# Antibody Fv variants against the helical face of ZapA

The target is ZapA, a bacterial cell division protein that binds FtsZ and supports assembly of the division ring. The binder is an antibody Fv, one heavy-chain and one light-chain variable domain, numbered sequentially along each chain shown.

Target sequence: MAEETQVVKVSIFGSEYPIRAGLSDEDYIREVAAFVDARMHEIQGAMKPSSTLKVAILAALNIADELLSTQVDRERLLSSHHEKITSLSDRLDDLLSQS

Starting binder sequence: VH: DVQLQESGPSLVKPSQTLSLTCSVTGDSVSRRRWSWIRKFPGNRLEYMGYVGLLGLTFYNPSLKSRISITRDTSKNQYYLDLNSVTTEDTATYYCANGYRGYWGQGTLVTVSA VL: DIVLTQSPATLSVTPGNSVSLSCRASQSVIRFLHWYQQKSHESPRLLIKYASTRASGIPSRFRGRGRGTRFRLSINSVETEDFGMYFCQQSLYAPYTFGGGTKLEIK

Backbone model:
């Protein structure tokens, strides 16, 4: 059976976007949209970029940084990443020394 | 292991600029959002602002143009400048990345004639 | 700015009993709500991040719940080391404001 869907209209940085989602996903979709909207407004207040596209790109960079920083912390807590870090550092040094 | 340490004067006169340094070890100051937070007498915490990715800053509107947060990646430090202080700026100042669990020890700054 | 209202302001408890602390936001912060403990003369210590995730090294007697505007921190079987101040903080809308705190004290 095909899963039932609906269109959820969300407001992000002053514009509305229709998002197709499962019937049980409306709250999640609105929360994701609210988070993106909050981060875009934060960029606008901090930097006042000349276009909405620049605001969106900077917000995406901030969100990605927040996500990737959390992931690095979890891996550090789970332990043996010292060996992985050393190996990557050695391989990078080898590549940079090649001419 | 990430450690944060505040340094700077403990006494500042009204109308002067409060300047504090946060020394970061165990992580790069360029990789995270690094914040300043202060605790007033009476246990009220105020989020002052941050410096983060690409040098992007955010300042609490309640501090308006009085606040500046900067960083020096070569020294792995970030800084707070708060201009035109009054006795109402007396507080314990923390450098922090709080919801990642990193807080400095805090430094009490008293603003007094 | 998002106002976080913590209640009660002071909570007296006998060690061994369980307590629940409240934090209410003036508008939804989704799950972007964090809890801190601060003992006298110490820096804040992260207990719970993102409403319900315990920070590293935090005992399982600390549990966070909530979403939207209503959040709770539970401490099962309070130990003497748990007395001190507890603050909530939201990180959805800058400035990332704090609650006024709850003092947990021995009865």
């Amino acid at each position: 059976m095909a899963e039932e869907t609906q269109v959820v209209k969300v407001s992000i940085f002053g514009s509305e976007y229709p998002i197709r989602a499962g019937l049980s996903d409306e709250d999640y979709i609105r929360e994701v949209a609210a988070f993106v909207d909050a981060r875009m407004h934060e960029i606008q207040g901090a930097m006042k970029p000349s276009s909405t596209l620049k605001v969106a790109i900077l917000a995406a960079l901030n969100i990605a940084d927040e996500l990737l920083s959390t992931q690095v912390d979890r891996e550090r807590l789970l332990s043996s990443h010292h060996e992985k870090i050393t190996s990557l550092s050695d391989r990078l040094d080898d590549l940079l020394s090649q001419s | 292991d990430v450690q944060l340490q505040e340094s700077g004067p403990s006494l500042v006169k009204p109308s002067q600029t409060l300047s504090l340094t946060c020394s970061v070890t165990g992580d790069s100051v360029s990789r995270r959002r690094w914040s300043w937070i202060r605790k007033f007498p009476g246990n009220r915490l105020e989020y002052m602002g941050y410096v983060g990715l690409l040098g992007l800053t955010f300042y609490n509107p309640s501090l308006k143009s009085r606040i500046s947060i900067t960083r020096d990646t070569s020294k792995n430090q970030y800084y707070l400048d708060l201009n035109s202080v009054t006795t109402e700026d007396t507080a314990t100042y923390y450098c922090a990345n709080g919801y990642r669990g990193y807080w400095g020890q805090g430094t009490l700054v008293t603003v007094s004639a | 700015d998002i106002v976080l209202t913590q209640s009660p302001a002071t909570l007296s408890v006998t060690p061994g009993n369980s307590v629940s602390l409240s934090c209410r936001a003036s508008q939804s912060v989704i799950r972007f709500l964090h809890w801190y403990q601060q003992k006298s003369h110490e820096s804040p210590r992260l207990l719970i991040k993102y409403a319900s995730t315990r920070a590293s090294g935090i005992p399982s007697r600390f549990r966070g719940r909530g979403r939207g505007t209503r959040f709770r921190l539970s401490i099962n079987s309070v130990e003497t080391e748990d007395f001190g101040m507890y603050f909530c903080q939201q990180s959805l809308y800058a400035p990332y404001t704090f609650g006024g705190g709850t003092k947990l004290e021995i009865k």

Structures and outcomes here are computed, not measured: every reported effect rests on how a structure prediction model rates the interface.

## The site and the starting interface

The site is mostly helical. One stretch of the target offers Glu31, Phe35, Ala38, Arg39 and Glu42, with Met47 in a loop just beyond. The other offers Leu61, Asp65, Glu66, Ser69, Asp73 and Arg76. Small greasy patches therefore lie among many charges, most of them acidic.

In the starting model, the light chain covers the first stretch. Its Ile30 lies against target Glu31, its Phe32 against Phe35, and its Leu92 against Phe35 and Ala38. The heavy chain reaches the second stretch through CDR-H1 and CDR-H2, and its Arg33 and Tyr50 also engage target Glu42.

## CDR-H2 and the tip of CDR-L3

The first variant pairs heavy-chain Leu53 to Lys with light-chain Tyr93 to Asp. Leu53, in CDR-H2, packs against target Leu61 and Asp65; Tyr93, in CDR-L3, packs against target Ala38. Together the edits are predicted to impair binding severely, so the starting design remains the running best. The model settles on no reliable placement, leaving no new contacts to interpret. Both edits put a charge where a largely nonpolar side chain had been packing, a plausible cause, though the two cannot be separated.

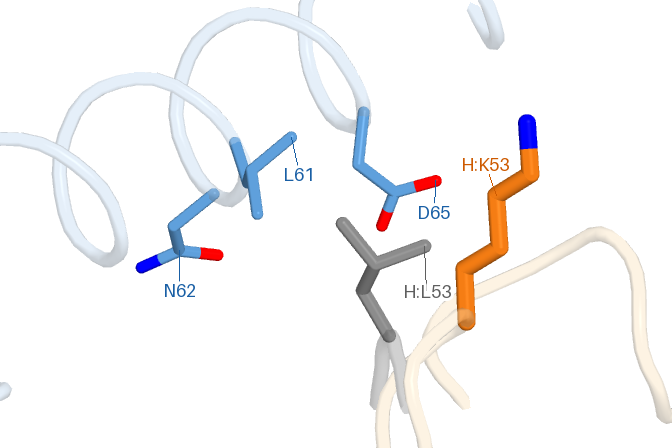
Heavy-chain Leu53 to Lys near target Leu61, Asn62 and Asp65, with the old side chain in gray, the new one in orange and target residues in blue. Only one of the repeated predictions is pictured each time, with dashes for its possible hydrogen bonds; the text goes by what most predictions agree on, which may be fewer bonds.

Next come heavy-chain Leu54 to Phe and light-chain Tyr93 to Lys. Leu54 only grazes target Leu61, while Tyr93 again starts out against Ala38. This variant is predicted to leave binding about unchanged, and neither edit is kept. Phe54 now packs on Leu61, but Lys93 has no lasting contact with the target. A gain in greasy contact may be offsetting a loss, though the pair does not prove it.

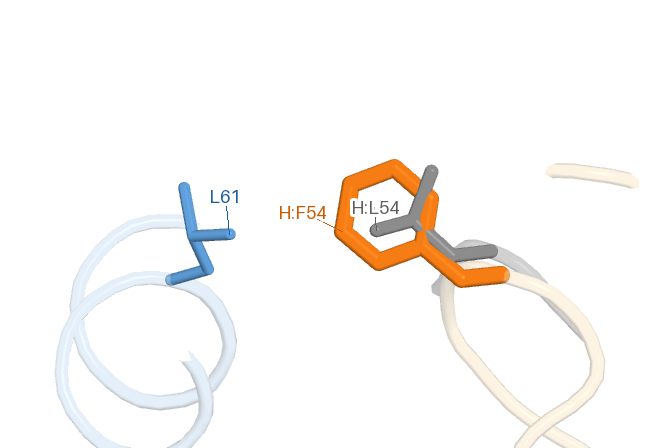
Heavy-chain Leu54 to Phe beside target Leu61.

Another variant combines light-chain Ile30 to Val with Tyr93 to Glu. Ile30, in CDR-L1, rests on target Glu31, and Tyr93 on Ala38. The pair is predicted to impair binding, and the running best stands. Val30 keeps its contact with Glu31, whereas Glu93 loses the one with Ala38. An acidic side chain is a poor substitute for an aromatic ring against alanine, which may contribute, but the shorter residue at position 30 is not cleared.

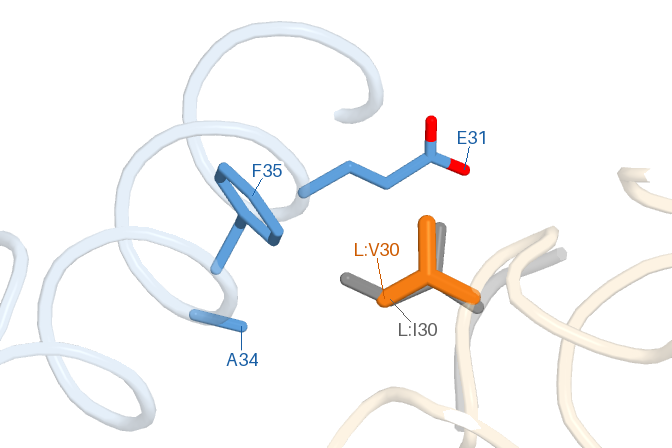
Light-chain Ile30 to Val near target Glu31, Ala34 and Phe35.

Light-chain Leu92 to Ile is tested alone. Leu92 packs on target Phe35 and Ala38, and its backbone hydrogen-bonds to Arg39. Binding is predicted to stay about the same, so the edit is not carried forward. Ile92 keeps Phe35 and the backbone bond but gives up Ala38. The two side chains are similarly greasy and equal in size, which probably explains the small effect.

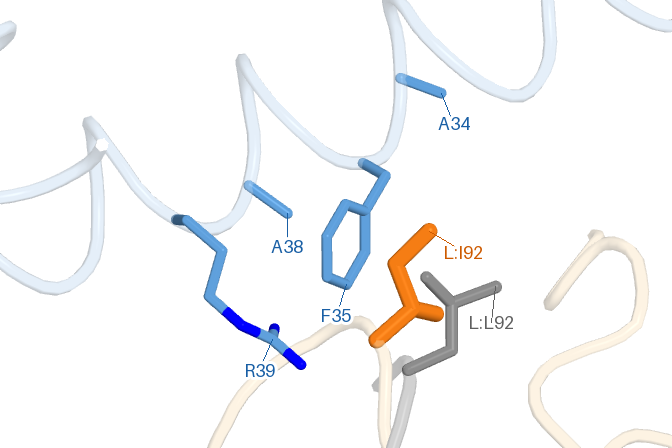
Light-chain Leu92 to Ile near target Ala34, Phe35, Ala38 and Arg39.

Heavy-chain Leu54 to Phe returns, this time with Thr57 to Ile, also in CDR-H2. Before the change, Leu54 touches target Leu61 lightly and Thr57 does the same to Ala46. The combination is predicted to improve binding, and both edits enter the running best. Phe54 packs on Leu61, while Ile57 still makes only slight contact with Ala46. Elsewhere, heavy-chain Tyr99 gains packing on Ser69, and heavy-chain Arg32 loses its salt bridge to Asp73. More nonpolar surface near Leu61 is a reasonable explanation, but the share due to each edit is unknown.

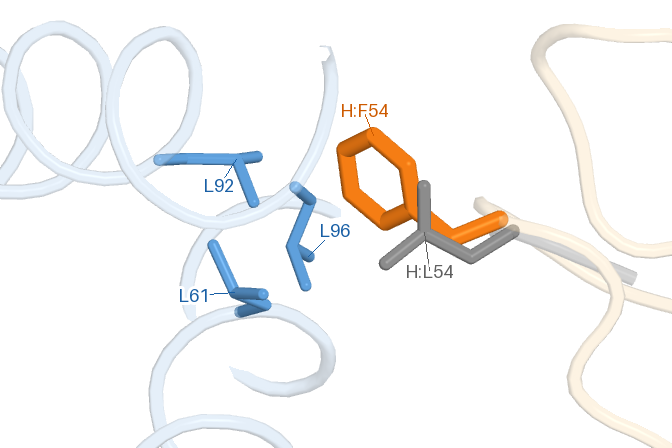
Heavy-chain Leu54 to Phe near target Leu61, Leu92 and Leu96, with the old binder laid onto the new pose.

## CDR-H1, CDR-H2 and the light-chain pocket

Heavy-chain Arg32 to Lys is now joined by light-chain Ser91 to Asn. In the updated model, Arg32, in CDR-H1, just reaches target Ser69, and the backbone of Ser91 hydrogen-bonds to Arg39. This variant is predicted to make little difference to binding, and the running best keeps Arg32 and Ser91. Lys32 lightly contacts Asp65 and Ser69, and Asn91 retains the backbone bond. Lysine preserves the positive charge, and the bond at position 91 does not rely on the side chain, so a small effect is unsurprising.

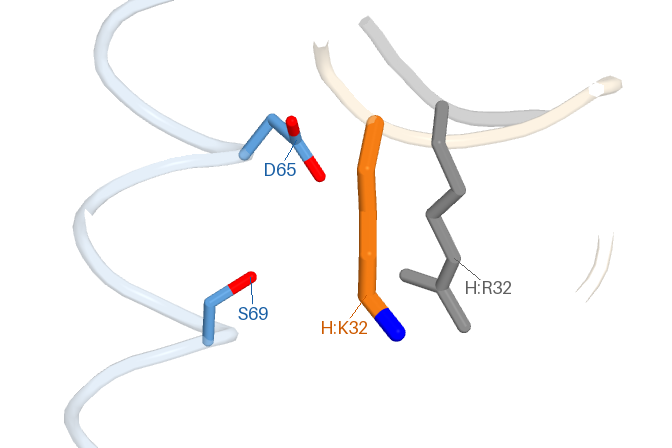
Heavy-chain Arg32 to Lys near target Asp65 and Ser69.

Two heavy-chain aromatics change next: Phe54 to Thr and Phe58 to Val. Phe54 packs on target Leu61; Phe58 skims Ala46. Binding is predicted to remain about level, and both phenylalanines stay. Thr54 has only a faint contact with Leu61, while Val58 now packs on Glu42. One contact may make up for the other, so this result shows neither that Phe54 is essential nor that it is idle.

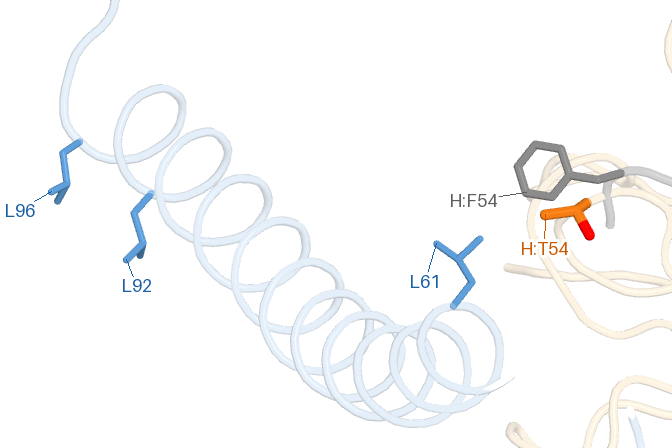
Heavy-chain Phe54 to Thr near target Leu61, Leu92 and Leu96.

In the light chain, Phe32 to Met is paired with Leu92 to Ser. Phe32, in CDR-L1, packs on target Phe35; Leu92 packs on Phe35 and Ala38 and supplies a backbone hydrogen bond to Arg39. The pair is predicted to impair binding and is dropped. Met32 still packs on Phe35, but Ser92 has just a slight touch on Ala38 and Arg39, without the backbone bond. Serine is smaller and more polar than leucine, which likely hurts here, though the methionine may also play a part.

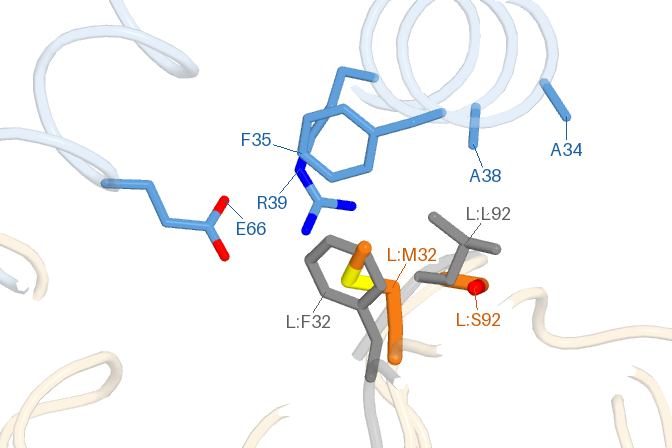
Light-chain Leu92 to Ser and Phe32 to Met near target Ala34, Phe35, Ala38, Arg39 and Glu66.

Heavy-chain Gly52 to Leu is a single edit in CDR-H2, at a residue with no lasting target contact. It is predicted to improve binding, and Leu52 joins the running best. The new side chain packs on target Glu42, and the whole pose shifts. Heavy-chain Leu53 gains packing on Asn62 and a backbone hydrogen bond to it, Phe58 packs on Gly45, and contacts from heavy-chain Leu56 to Met47 and light-chain Tyr96 to Glu42 lose their packing. Since this edit stands alone, the predicted gain belongs to it; the likely source is added nonpolar bulk where glycine had no side chain to offer.

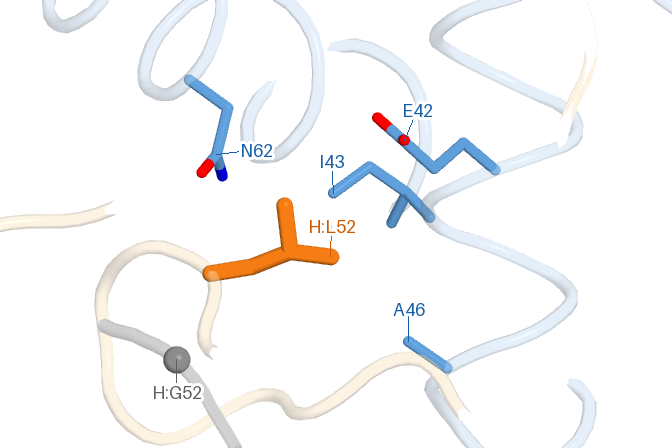
Heavy-chain Gly52 to Leu near target Glu42, Ile43, Ala46 and Asn62.

## CDR-L1, CDR-L3 and CDR-H3

Light-chain Ile30 to Leu is combined with Leu92 to Arg. Ile30 packs on target Glu31, and Leu92 holds its place on Phe35 and Ala38 with the backbone bond to Arg39. The variant is predicted to impair binding severely, leaving the running best as it was. The pose moves: Leu30 just meets Ala34, and Arg92 has only a trace of contact with Ala38. Light-chain Arg31 gains a salt bridge to Glu31, but light-chain Ser91, Tyr93 and Ala94 all lose contacts. A long, charged arginine is probably ill suited to the greasy spot leucine filled, though Leu30 cannot be excluded as a factor.

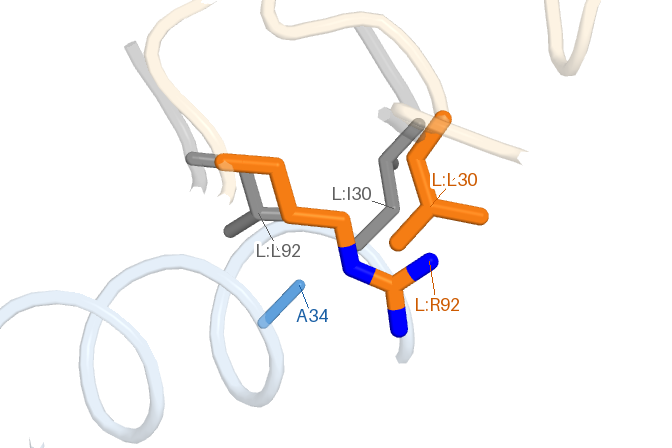
Light-chain Leu92 to Arg and Ile30 to Leu near target Ala34, with the old binder laid onto the new pose.

Heavy-chain Tyr99 to Gly is tried with light-chain Tyr93 to Asn. Tyr99, in CDR-H3, packs on target Glu66, and Tyr93 packs on Ala38. Binding is predicted to be impaired, so both tyrosines remain. Gly99 makes no lasting contact, and Asn93 has little hold on Ala38. Losing two aromatic side chains is a likely reason, with no way to divide the cost between them.

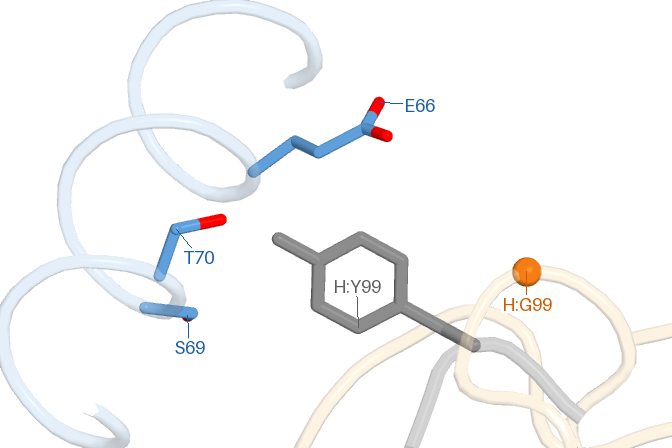
Heavy-chain Tyr99 to Gly near target Glu66, Ser69 and Thr70.

## Position 31 in both chains, and the CDR-L1 pocket

Two arginines change together: heavy-chain Arg31 to Ser and light-chain Arg31 to Asn. Neither has a lasting target contact in the running best. The variant is predicted to improve binding, and both edits are carried forward. The new residues do not touch the target steadily either, although heavy-chain Tyr99 gains a hydrogen bond to Asp65. The contacts do not explain how two edits away from the target produce this, or which one matters.

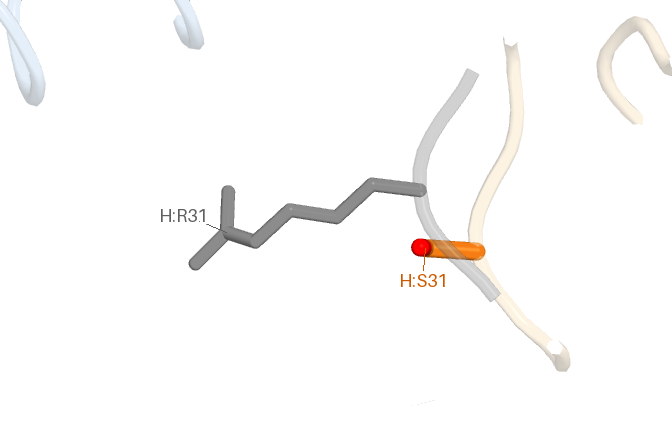
Heavy-chain Arg31 to Ser, with no target residue close enough to be drawn.

Light-chain Ile30 to Tyr and Phe32 to Leu alter CDR-L1 at two points. Ile30 packs on target Glu31, Phe32 on Phe35. The pair is predicted to impair binding and goes no further. Tyr30 actually covers both Glu31 and Ala34, and Leu32 still packs on Phe35, so the local contacts offer no clear explanation. The missing aromatic ring at position 32 is one possibility.

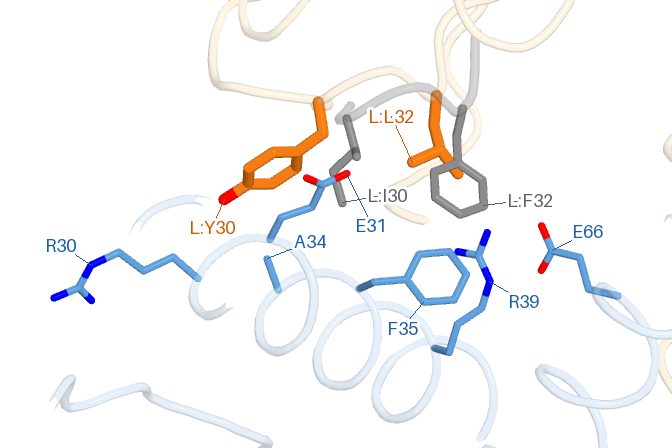
Light-chain Ile30 to Tyr and Phe32 to Leu near target Arg30, Glu31, Ala34, Phe35, Arg39 and Glu66.

## CDR-L1, CDR-L2 and the heavy-chain contacts with Asp65

Heavy-chain Ile57 to Ser accompanies light-chain Phe32 to Arg. Ile57 has a slight contact with target Ala46, and Phe32 packs on Phe35. Together they are predicted to impair binding severely, and neither is kept. Ser57 still brushes Ala46. Arg32 packs on Phe35 and forms a salt bridge with Glu66, but it also sits close to the like-charged Arg39. That repulsion, along with the lost aromatic ring, may outweigh the new bridge.

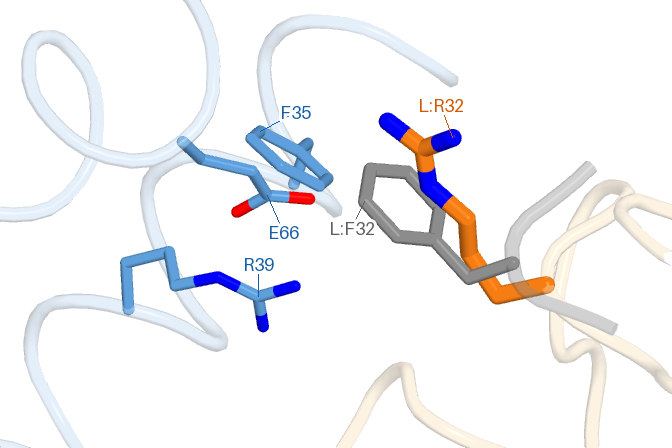
Light-chain Phe32 to Arg near target Phe35, Arg39 and Glu66.

Heavy-chain Arg32 to Ser is paired with light-chain Tyr50 to Trp. By now Arg32 packs on target Asp65, forms a salt bridge with it and hydrogen-bonds to Ser69; Tyr50, in CDR-L2, hydrogen-bonds to Glu66. The variant is predicted to bind about as well as the running best, which does not change. Ser32 keeps a hydrogen bond to Asp65, and Trp50 packs on Thr70 instead of bonding to Glu66. New contacts may be covering for the lost salt bridge, but the pair leaves this open.

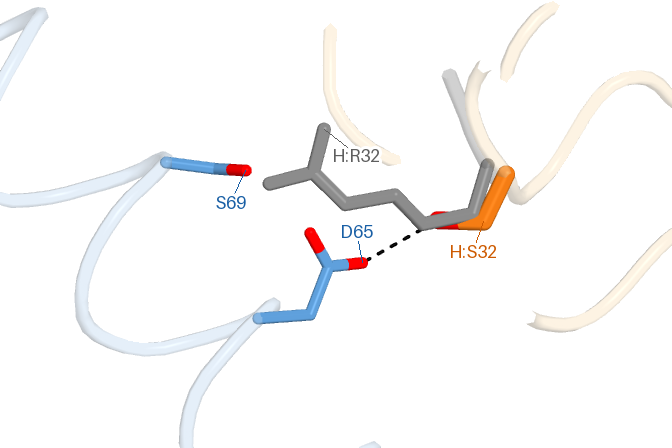
Heavy-chain Arg32 to Ser near target Asp65 and Ser69.

Finally, heavy-chain Leu53 to His is joined by light-chain Tyr96 to His. Leu53 packs on target Asn62 and Asp65 and bonds to Asn62 through its backbone; Tyr96 hydrogen-bonds to Glu42. The pair is predicted to impair binding and is not adopted. His53 keeps the backbone bond and adds a hydrogen bond to Asp65, but no longer packs on Asn62. His96 has only marginal contact with Glu42, and heavy-chain Arg33 loses its salt bridge there. Weaker engagement of Glu42 is a likely contributor.

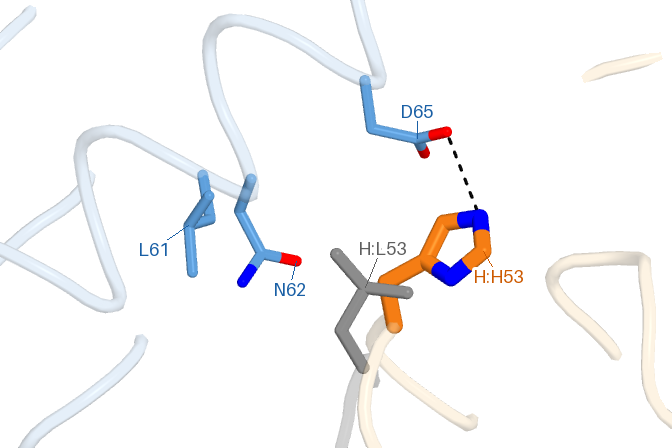
Heavy-chain Leu53 to His near target Leu61, Asn62 and Asp65.

## The final design

The overall best is the starting Fv with heavy-chain Arg31 to Ser, Gly52 to Leu, Leu54 to Phe and Thr57 to Ile, plus light-chain Arg31 to Asn. It is predicted to bind far better than the start, with a confidently modelled interface.

Final binder sequence: VH: DVQLQESGPSLVKPSQTLSLTCSVTGDSVSSRRWSWIRKFPGNRLEYMGYVLLFGLIFYNPSLKSRISITRDTSKNQYYLDLNSVTTEDTATYYCANGYRGYWGQGTLVTVSA VL: DIVLTQSPATLSVTPGNSVSLSCRASQSVINFLHWYQQKSHESPRLLIKYASTRASGIPSRFRGRGRGTRFRLSINSVETEDFGMYFCQQSLYAPYTFGGGTKLEIK

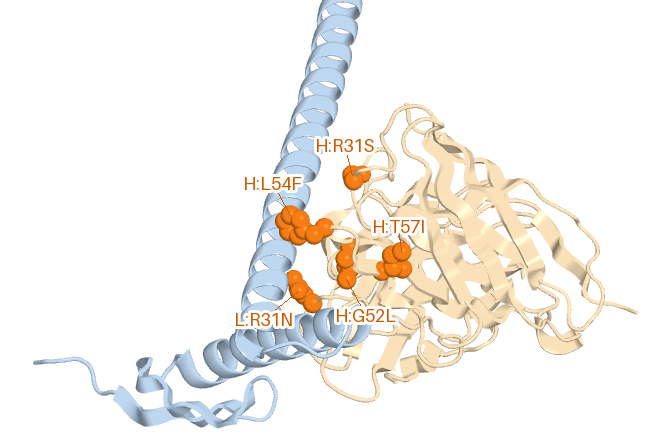
The whole final complex, with target pale blue, binder pale orange and the side chains that differ from the start shown as orange spheres.

## What this site wants from a binder

The predictions favor a greasy light-chain core against target Phe35 and Ala38. Position 92 wants a medium-sized nonpolar side chain: isoleucine alone changes little, while the variants carrying serine or arginine fare worse. Phenylalanine is the favored choice at position 32, since each variant with methionine, leucine or arginine there is predicted to be weaker, always alongside a second edit. Tyrosine is the safer choice at position 93, although lysine appears once without a net loss.

In CDR-H2, Leu52 has the firmest support, as its predicted gain comes from a single edit. Leucine also looks preferable to lysine or histidine at position 53, on paired evidence. Phe54 reaches target Leu61 and belongs to an improved pair, yet threonine there, combined with Val58, costs nothing visible.

Around the acidic residues, polar and positive groups have a role. Heavy-chain Arg33 and Tyr50 and light-chain Tyr96 engage Glu42 in the final model, and heavy-chain Tyr99 bonds to Asp65; of these, only the two tyrosines at 96 and 99 were varied, each in a weaker pair. Heavy-chain position 32 is more forgiving, with lysine and serine both tolerated in their pairs.

The main thing to avoid is a charge placed in the greasy light-chain core, especially a positive one near target Arg39. Arginine at position 31 of both chains also appears dispensable, though the contacts do not show why replacing the two together helps.